# Nanobody edits against an RNA polymerase sigma-70 region 4 domain-containing protein

The target was an RNA polymerase sigma-70 region 4 domain-containing protein from Lachnospiraceae.

Target sequence: MGEQSFDVTKSLSAKQYLEQLEIIDVKIRQMEEELESLRSNVCSVGSVEYGREKVQTSRSNDPLGHAVTKYVALHDEIREGMNRFADIKHQVVKEIQSLNNVNHIQVLFKVYVQYKSLKAASNEMGMSYQYVRKIHQSALDAFKSMHPDMRYLT

Starting nanobody sequence: EVQLVESGGGLVQAGGSLRLSCAASGFTFSKYASYWYRQAPGKEREWVAAISIIGITFYADSVKGRFTISRDNSKNTVYLQMNSLKPEDTAVYYCNVFRRGVFSPPESYWGQGTQVTVSS

A model of the two together, with the target as the first chain:
């Protein structure tokens, strides 16, 4: 008897697929915060105040070189990640806009592209929360029907 | 197979010049930042210069104004032009490429090094 068989044909739900945009965006924003921290570290390591006692680092590594290496690599990766995210976002927006129902397009864009709650989306659409919940579910169903081959964006 | 091969090292008189090359193969060179490090006998490896994927350069204070890092993506090669060499520049010089992935694991590759000896 072999190992447990896994179904390699599993696909993402429409909700899981659309939620990827915010996850990628959050990761890029966290990288930007890390970059600022690394920039401060590069400036700090390269600073030597005249007349102060030299504080020997406990590591015999090259701390300036290590800091510069990390900074340059992260800067390059953020740039590449931002460009790729722009392309991914453009593709997902086009997929949403391909739907045939204006209310479906609006709710998916507000929730998954603009990161709004269903309550906020309902207020902006001028509709009750309960009605927008129904629209949201039917929008996900329509999205799955229109785009059945949903995969991880990264 | 990933390879980084340094060349251009040798013996040179103080005040002279050398140009190091690091030829890359087996990966998409243009996606990696490139670095030069050096290690003198009995000393720790130290960073010398860096060049980003878009050509922004950085230098250690000890080599600013004397060394120039450059890259040629069409030849998959990073260079270090070393001018006004001093005996203190004597070391094994290592090429390194590094890429930190948001969407993939970080990758780092090192060359085997090339000896630079500067005589007084």
């Amino acid at each position: 008897m072999g190992e447990q068989s896994f179904d390699v044909t599993k696909s993402l739900s429409a909700k899981q697929y659309l939620e990827q945009l915010e996850i990628i965006d959050v990761k890029i924003r966290q990288m930007e915060e890390e970059l600022e921290s690394l920039r401060s570290n590069v400036c700090s390591v390269g600073s030597v105040e005249y007349g102060r006692e030299k504080v020997q680092t406990s590591r015999s590594n090259d701390p300036l070189g290590h800091a510069v290496t990390k900074y340059v690599a992260l800067h390059d990766e953020i740039r590449e990640g931002m460009n790729r995210f722009a392309d991914i976002k453009h593709q997902v927006v086009k997929e949403i806009q391909s739907l045939n129902n204006v209310n479906h397009i609006q709710v998916l864009f507000k929730v998954y592209v603009q990161y709004k709650s269903l309550k906020a989306a309902s207020n902006e659409m001028g509709m009750s929360y309960q009605y927008v919940r129904k629209i949201h579910q039917s929008a996900l169903d329509a999205f799955k029907s229109m785009h059945p081959d949903m995969r991880y964006l990264t | 197979e990933v390879q980084l091969v340094e060349s251009g090292g040798g013996l040179v008189q103080a005040g002279g010049s050398l140009r190091l090359s690091c030829a890359a193969s087996g990966f998409t060179f243009s996606k990696y930042a490139s670095y030069w490090y050096r290690q003198a006998p009995g000393k720790e490896r130290e960073w010398v210069a860096a060049i980003s994927i878009i050509g922004i350069t950085f230098y250690a204070d000890s080599v600013k104004g004397r060394f120039t890092i450059s890259r040629d993506n069409s030849k998959n090669t990073v260079y270090l032009q070393m001018n006004s060499l001093k005996p203190e520049d004597t070391a094994v010089y290592y090429c390194n490429v590094f890429r930190r992935g948001v969407f993939s694991p970080p990758e780092s590759y090192w060359g085997q090094g090339t000896q630079v000896t500067v005589s007084s």

All structures and all changes in binding were computed predictions, and none was checked by experiment.

## A to N at position 33

The first variant changed A to N at position 33 in CDR1, where alanine grazed target V72 and D76. It was inferior to the starting design by the score. No reliable pose emerged, possibly because asparagine was too large or polar for this spot.

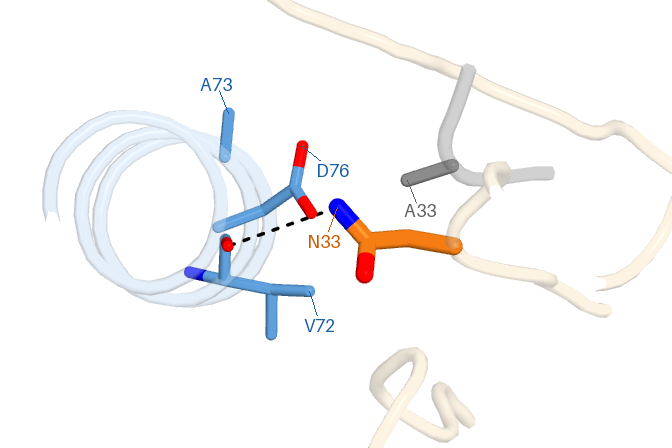
The A to N edit at position 33, with the old side chain gray, the new one orange, and target V72, A73 and D76 blue. Throughout, dashed lines are the polar contacts of just the one model drawn; the text follows the consensus of the predictions, so the two can differ.

## R to L at position 99

Changing R to L at position 99 in CDR3 removed an arginine that formed salt bridges with target E77 and E80. The edit was predicted to be harmful. The binder could not be placed with confidence, plausibly because leucine offered these acids no opposite charge.

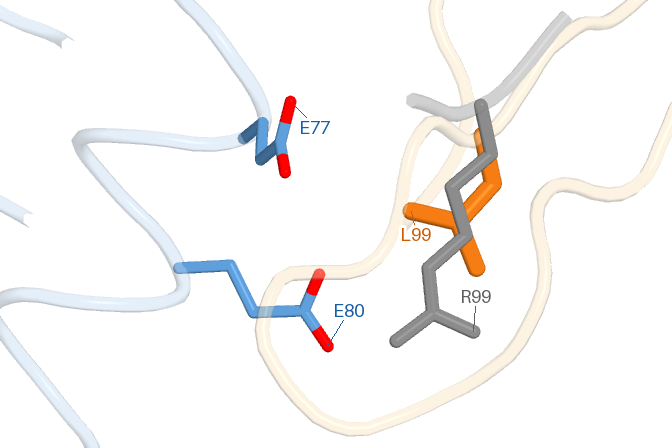
The R to L edit at position 99, beside target E77 and E80.

## F to Q at position 103

Binder F103 in CDR3 lay against target I24, G81, R84 and T154. Changing F to Q at position 103 was predicted to be harmless, although it was not kept. Glutamine made no lasting contact, but new interactions elsewhere, including a salt bridge from binder R100 to target E77, may have compensated.

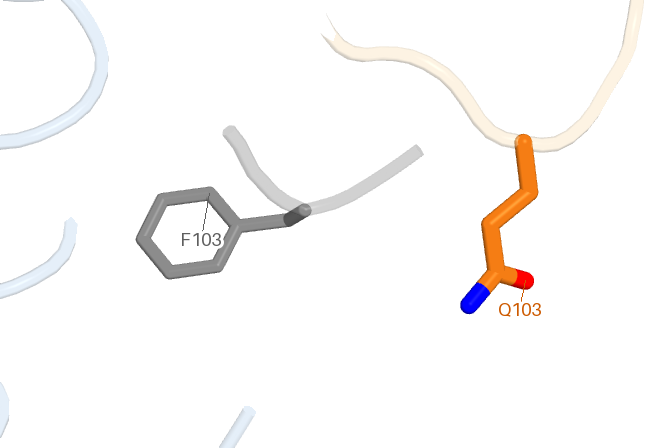
The F to Q edit at position 103, with the old binder laid onto the new pose and no target residue near enough to draw.

## A to P at position 50 and F to Q at position 103

This variant combined A to P at position 50 in CDR2, where alanine brushed target V68 and V72, with the same F to Q at position 103. It was a poorer predicted binder, with an uncertain pose. Because the glutamine alone had been neutral, proline was the likelier cause, perhaps by distorting the backbone.

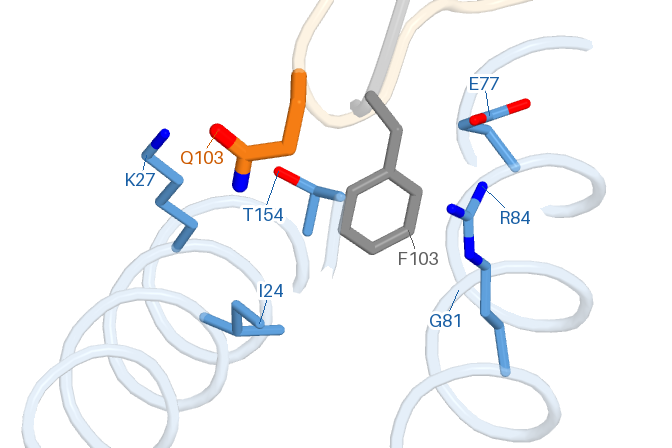
The F to Q edit at position 103, laid onto the earlier pose near target I24, G81, R84 and T154.

## S to K at position 52

The edit S to K at position 52 replaced a CDR2 serine in light contact with target V72 and D76. By the score, this variant was inferior. It had no dependable pose, and the long lysine may have lacked room despite the nearby acid.

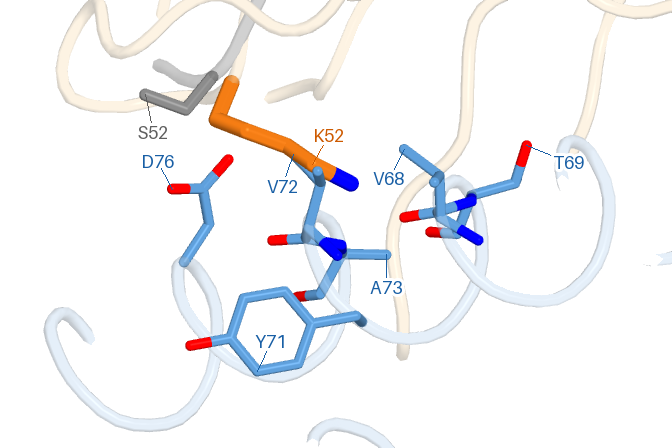
The S to K edit at position 52, laid onto the earlier pose near target V68, V72 and D76.

## F to M at position 58

Binder F58 in CDR2 rested on target V68 and V72. Changing F to M at position 58 left predicted binding about the same, and the starting design remained the running best. Methionine reached only target V68, but a new contact between binder F98 and target T69 may have offset the loss.

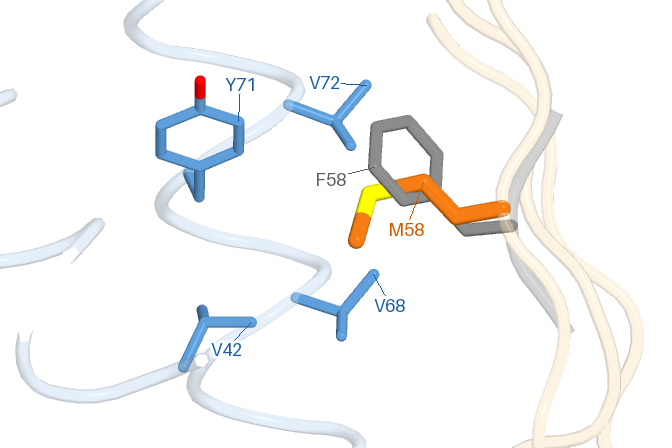
The F to M edit at position 58, with target V42, V68, Y71 and V72.

## I to L at position 56

The edit I to L at position 56 altered a CDR2 residue with no consistent target contact. The variant was superior by the score and became the running best. Leucine lightly touched target H75, suggesting that its different branching reached the helix more easily. The salt bridge to target E77 also passed from binder R99 to R100.

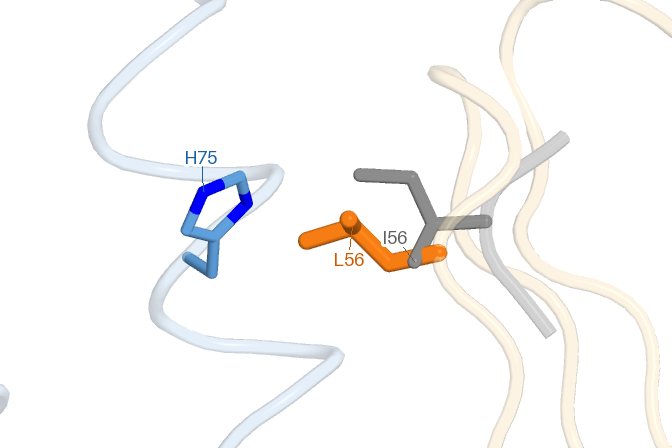
The I to L edit at position 56, next to target H75.

## A to L at position 50 and I to D at position 54

This variant changed A to L at position 50, which grazed target V68, and I to D at position 54, which lay against target H75 and R79. It was a far poorer predicted binder than the running best and gave no trustworthy pose. Crowding by leucine or the cost of burying aspartate could have been responsible.

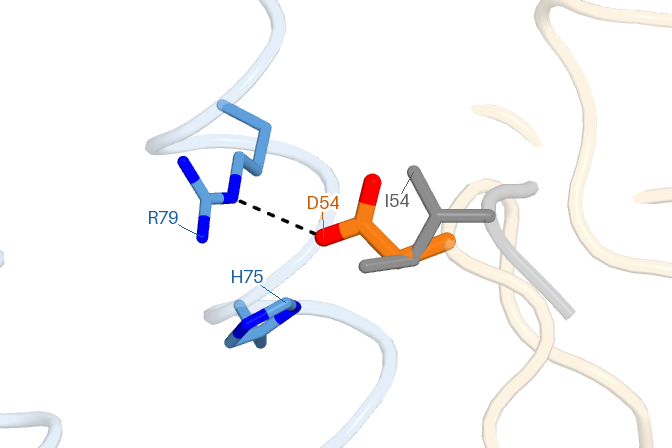
The I to D edit at position 54, with target H75 and R79.

## S to N at position 52 and G to R at position 101

Binder S52 skimmed target V72 and D76, and binder G101 skimmed target E77. Together, S to N at position 52 and G to R at position 101 were predicted to be very harmful. The pose was unresolved. Both edits added bulk close to the target helix, and neither could be blamed separately.

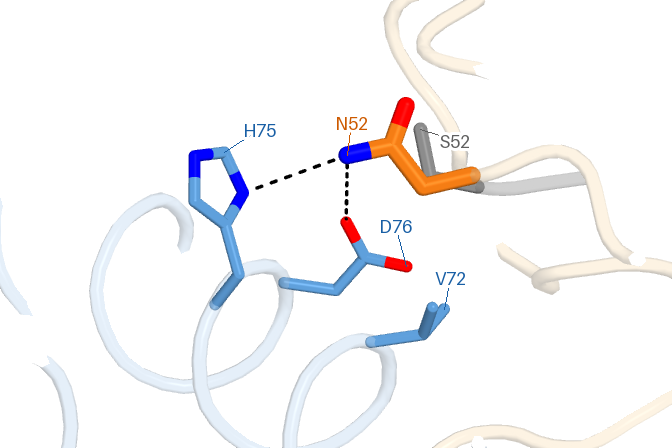
The S to N edit at position 52, near target V72, H75 and D76.

## I to T at position 53 and F to W at position 103

Here I to T at position 53 accompanied F to W at position 103. The isoleucine contacted target D76 and R79, with a backbone hydrogen bond to D76, while the phenylalanine met target I24, R84 and T154. The pair was predicted to be helpful, and both edits were carried forward.

Threonine kept the backbone bond and added hydrogen bonds to target D76 and R79, while tryptophan retained the contacts of phenylalanine. A hydroxyl plausibly suited these charged neighbours, though the larger ring could also have contributed.

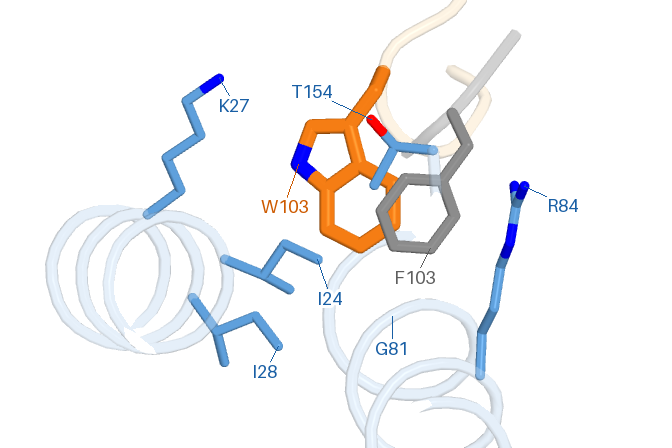
The F to W edit at position 103, among target I24, G81, R84 and T154.

## A to Y at position 50

Binder A50 still made only slight contact with target V68. Changing A to Y at position 50 gave a far inferior variant by the score, without a credible pose. Taken with the proline and leucine variants, this suggested little room for anything larger than alanine.

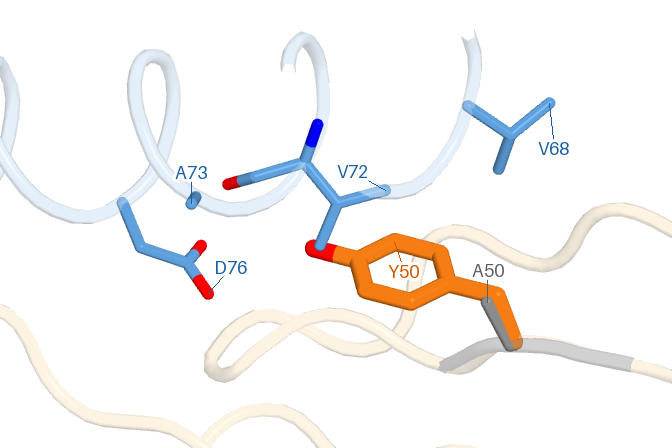
The A to Y edit at position 50, laid onto the earlier pose beside target V68, V72, A73 and D76.

## Y to K at position 59 and G to N at position 101

The edits Y to K at position 59 and G to N at position 101 replaced residues that just reached target L64 and E77, respectively. The result was a much poorer predicted binder. Its placement was too uncertain for contacts to explain the drop or separate the edits.

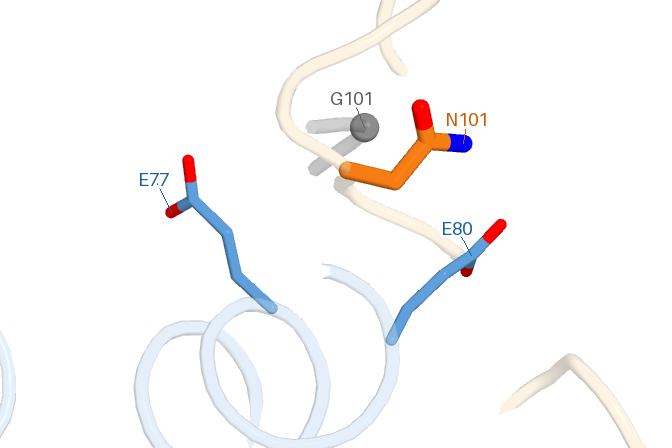
The G to N edit at position 101, with target E77 and E80.

## V to L at position 102

Binder V102 in CDR3 sat against target E80 and G81. Changing V to L at position 102 was neutral by the score, and the running best was unchanged. Leucine contacted target I28, M31 and G81. Losses elsewhere, including the hydrogen bond from binder T53 to target R79, may have cancelled this extra hydrophobic packing.

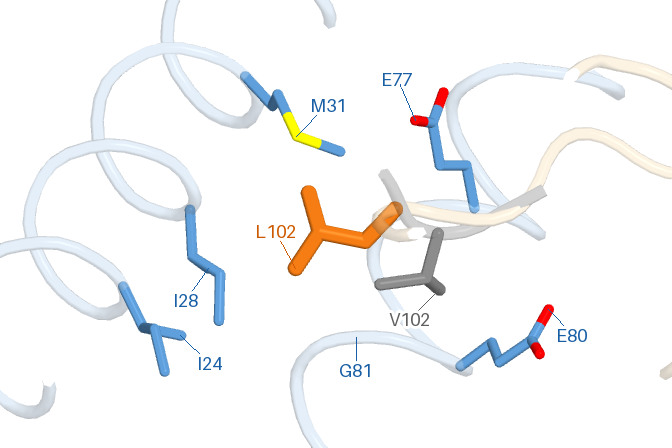
The V to L edit at position 102, near target I28, M31, E80 and G81.

## I to N at position 54 and V to L at position 102

This variant paired I to N at position 54, which touched target H75 and R79, with V to L at position 102, which touched target E80 and G81. It was a better predicted binder and became the running best.

Asparagine stayed against target R79, leucine met target M31, and binder W103 gained contact with target G81. Since leucine alone had been neutral, the gain probably came from asparagine or from the combination. A neutral polar side chain may have suited the charged surroundings of target R79.

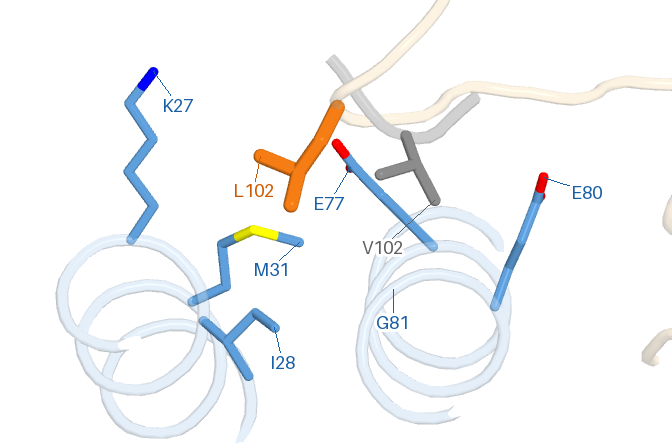
The V to L edit at position 102, with target K27, I28, M31 and G81.

## F to M at position 58 in the updated design

The edit F to M at position 58 recurred, with the ring now touching target Y71 as well as V68 and V72. This time it was predicted to be strongly harmful. Methionine again held only target V68, and binder L56 lost target H75. The ring apparently mattered more once it covered a wider hydrophobic patch, so the earlier tolerance did not transfer.

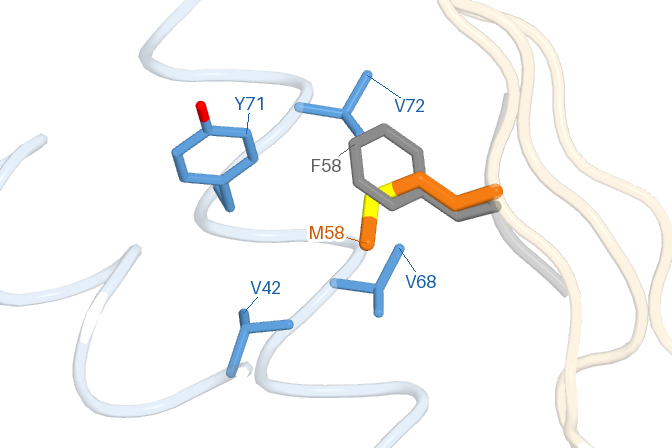
The F to M edit at position 58, beside target V42, V68, Y71 and V72.

## R to H at position 100

Binder R100 formed a salt bridge with target E77. With R to H at position 100, the variant was markedly inferior by the score. Histidine lay against target A73 and L74 instead. Being shorter and mostly uncharged, it probably could not replace the ion pair, even though binder Y35 and Y37 gained hydrogen bonds to target T69.

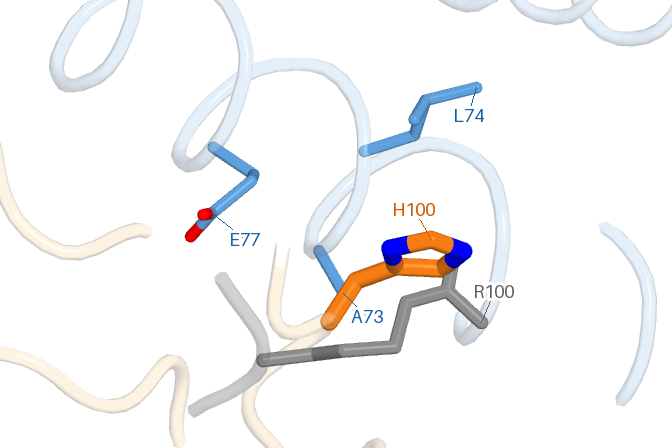
The R to H edit at position 100, with target A73, L74 and E77.

## G to S at position 101

The edit G to S at position 101 added a side chain where glycine had grazed target E77. It was predicted to be helpful and was kept. Serine packed against target E80, and binder W103 gained a hydrogen bond to the backbone of target L153. Binder R100 and F58 also added packing with target E77 and V42, respectively. A small side chain may have steadied the loop without crowding it.

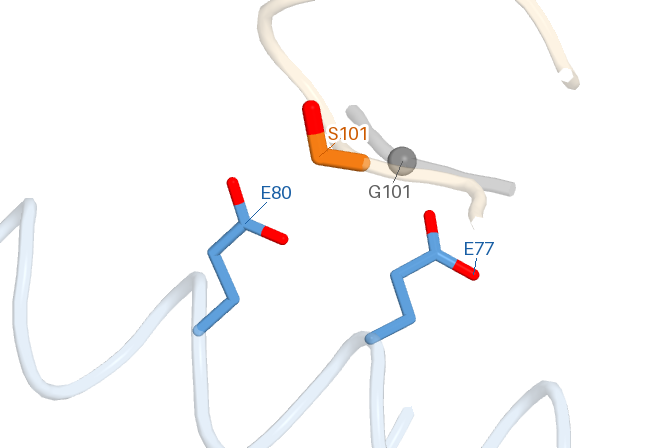
The G to S edit at position 101, beside target E77 and E80.

## L to K at position 56

Changing L to K at position 56 replaced the leucine resting on target H75. This variant was a poorer predicted binder and was dropped. Lysine found no stable partner, while binder Y35 lost target V72 and binder F58 lost target V42. Leucine's hydrophobic contact may have helped to seat these other residues.

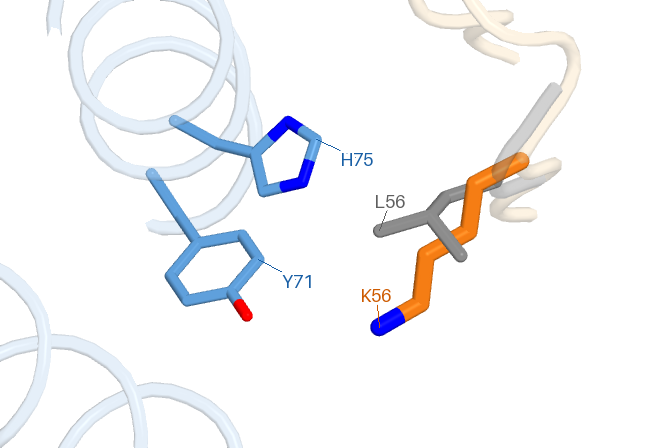
The L to K edit at position 56, near target Y71 and H75.

## The final design

The best design overall carried L56, T53, W103, N54, L102 and S101 as its changes. It was far superior to the start by the score, and its interface was predicted with confidence.

Final nanobody sequence: EVQLVESGGGLVQAGGSLRLSCAASGFTFSKYASYWYRQAPGKEREWVAAISTNGLTFYADSVKGRFTISRDNSKNTVYLQMNSLKPEDTAVYYCNVFRRSLWSPPESYWGQGTQVTVSS

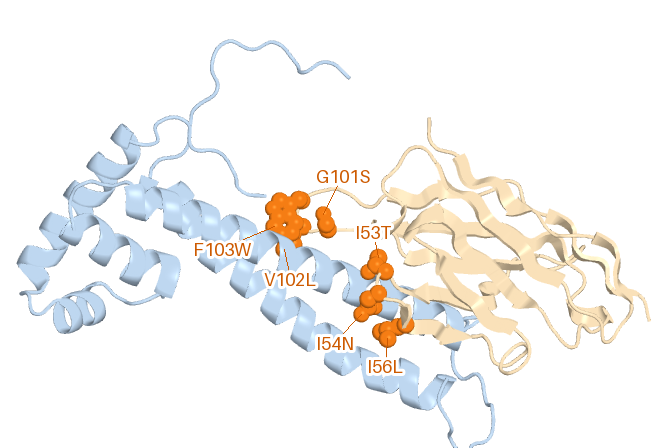
The final complex, with the target pale blue, the binder pale orange and the side chains that differ from the start as orange spheres.

## What the predictions favored

The predictions favored aromatic and hydrophobic cover for the target helix from L64 to H75, supplied by binder Y35, W47, L56, F58 and F98. Of these, only positions 56 and 58 were varied: leucine outperformed isoleucine and lysine at 56, and phenylalanine was safer than methionine at 58.

Further along the helix, target D76, E77, R79 and E80 were best matched by polar and charged partners. These were binder T53 and N54, each introduced alongside another edit, arginines at 99 and 100 facing the glutamates, and a small serine at 101. Beyond them, binder L102 covered target K27, I28 and M31, and binder W103 met target G81, R84, I88 and T154, although neither was shown to help alone.

The predictions argued against replacing either arginine or enlarging binder A33, A50 or S52. These small residues made little contact, yet every variant that enlarged one was a poorer predicted binder, which suggested that they were best kept small to let the helix sit close.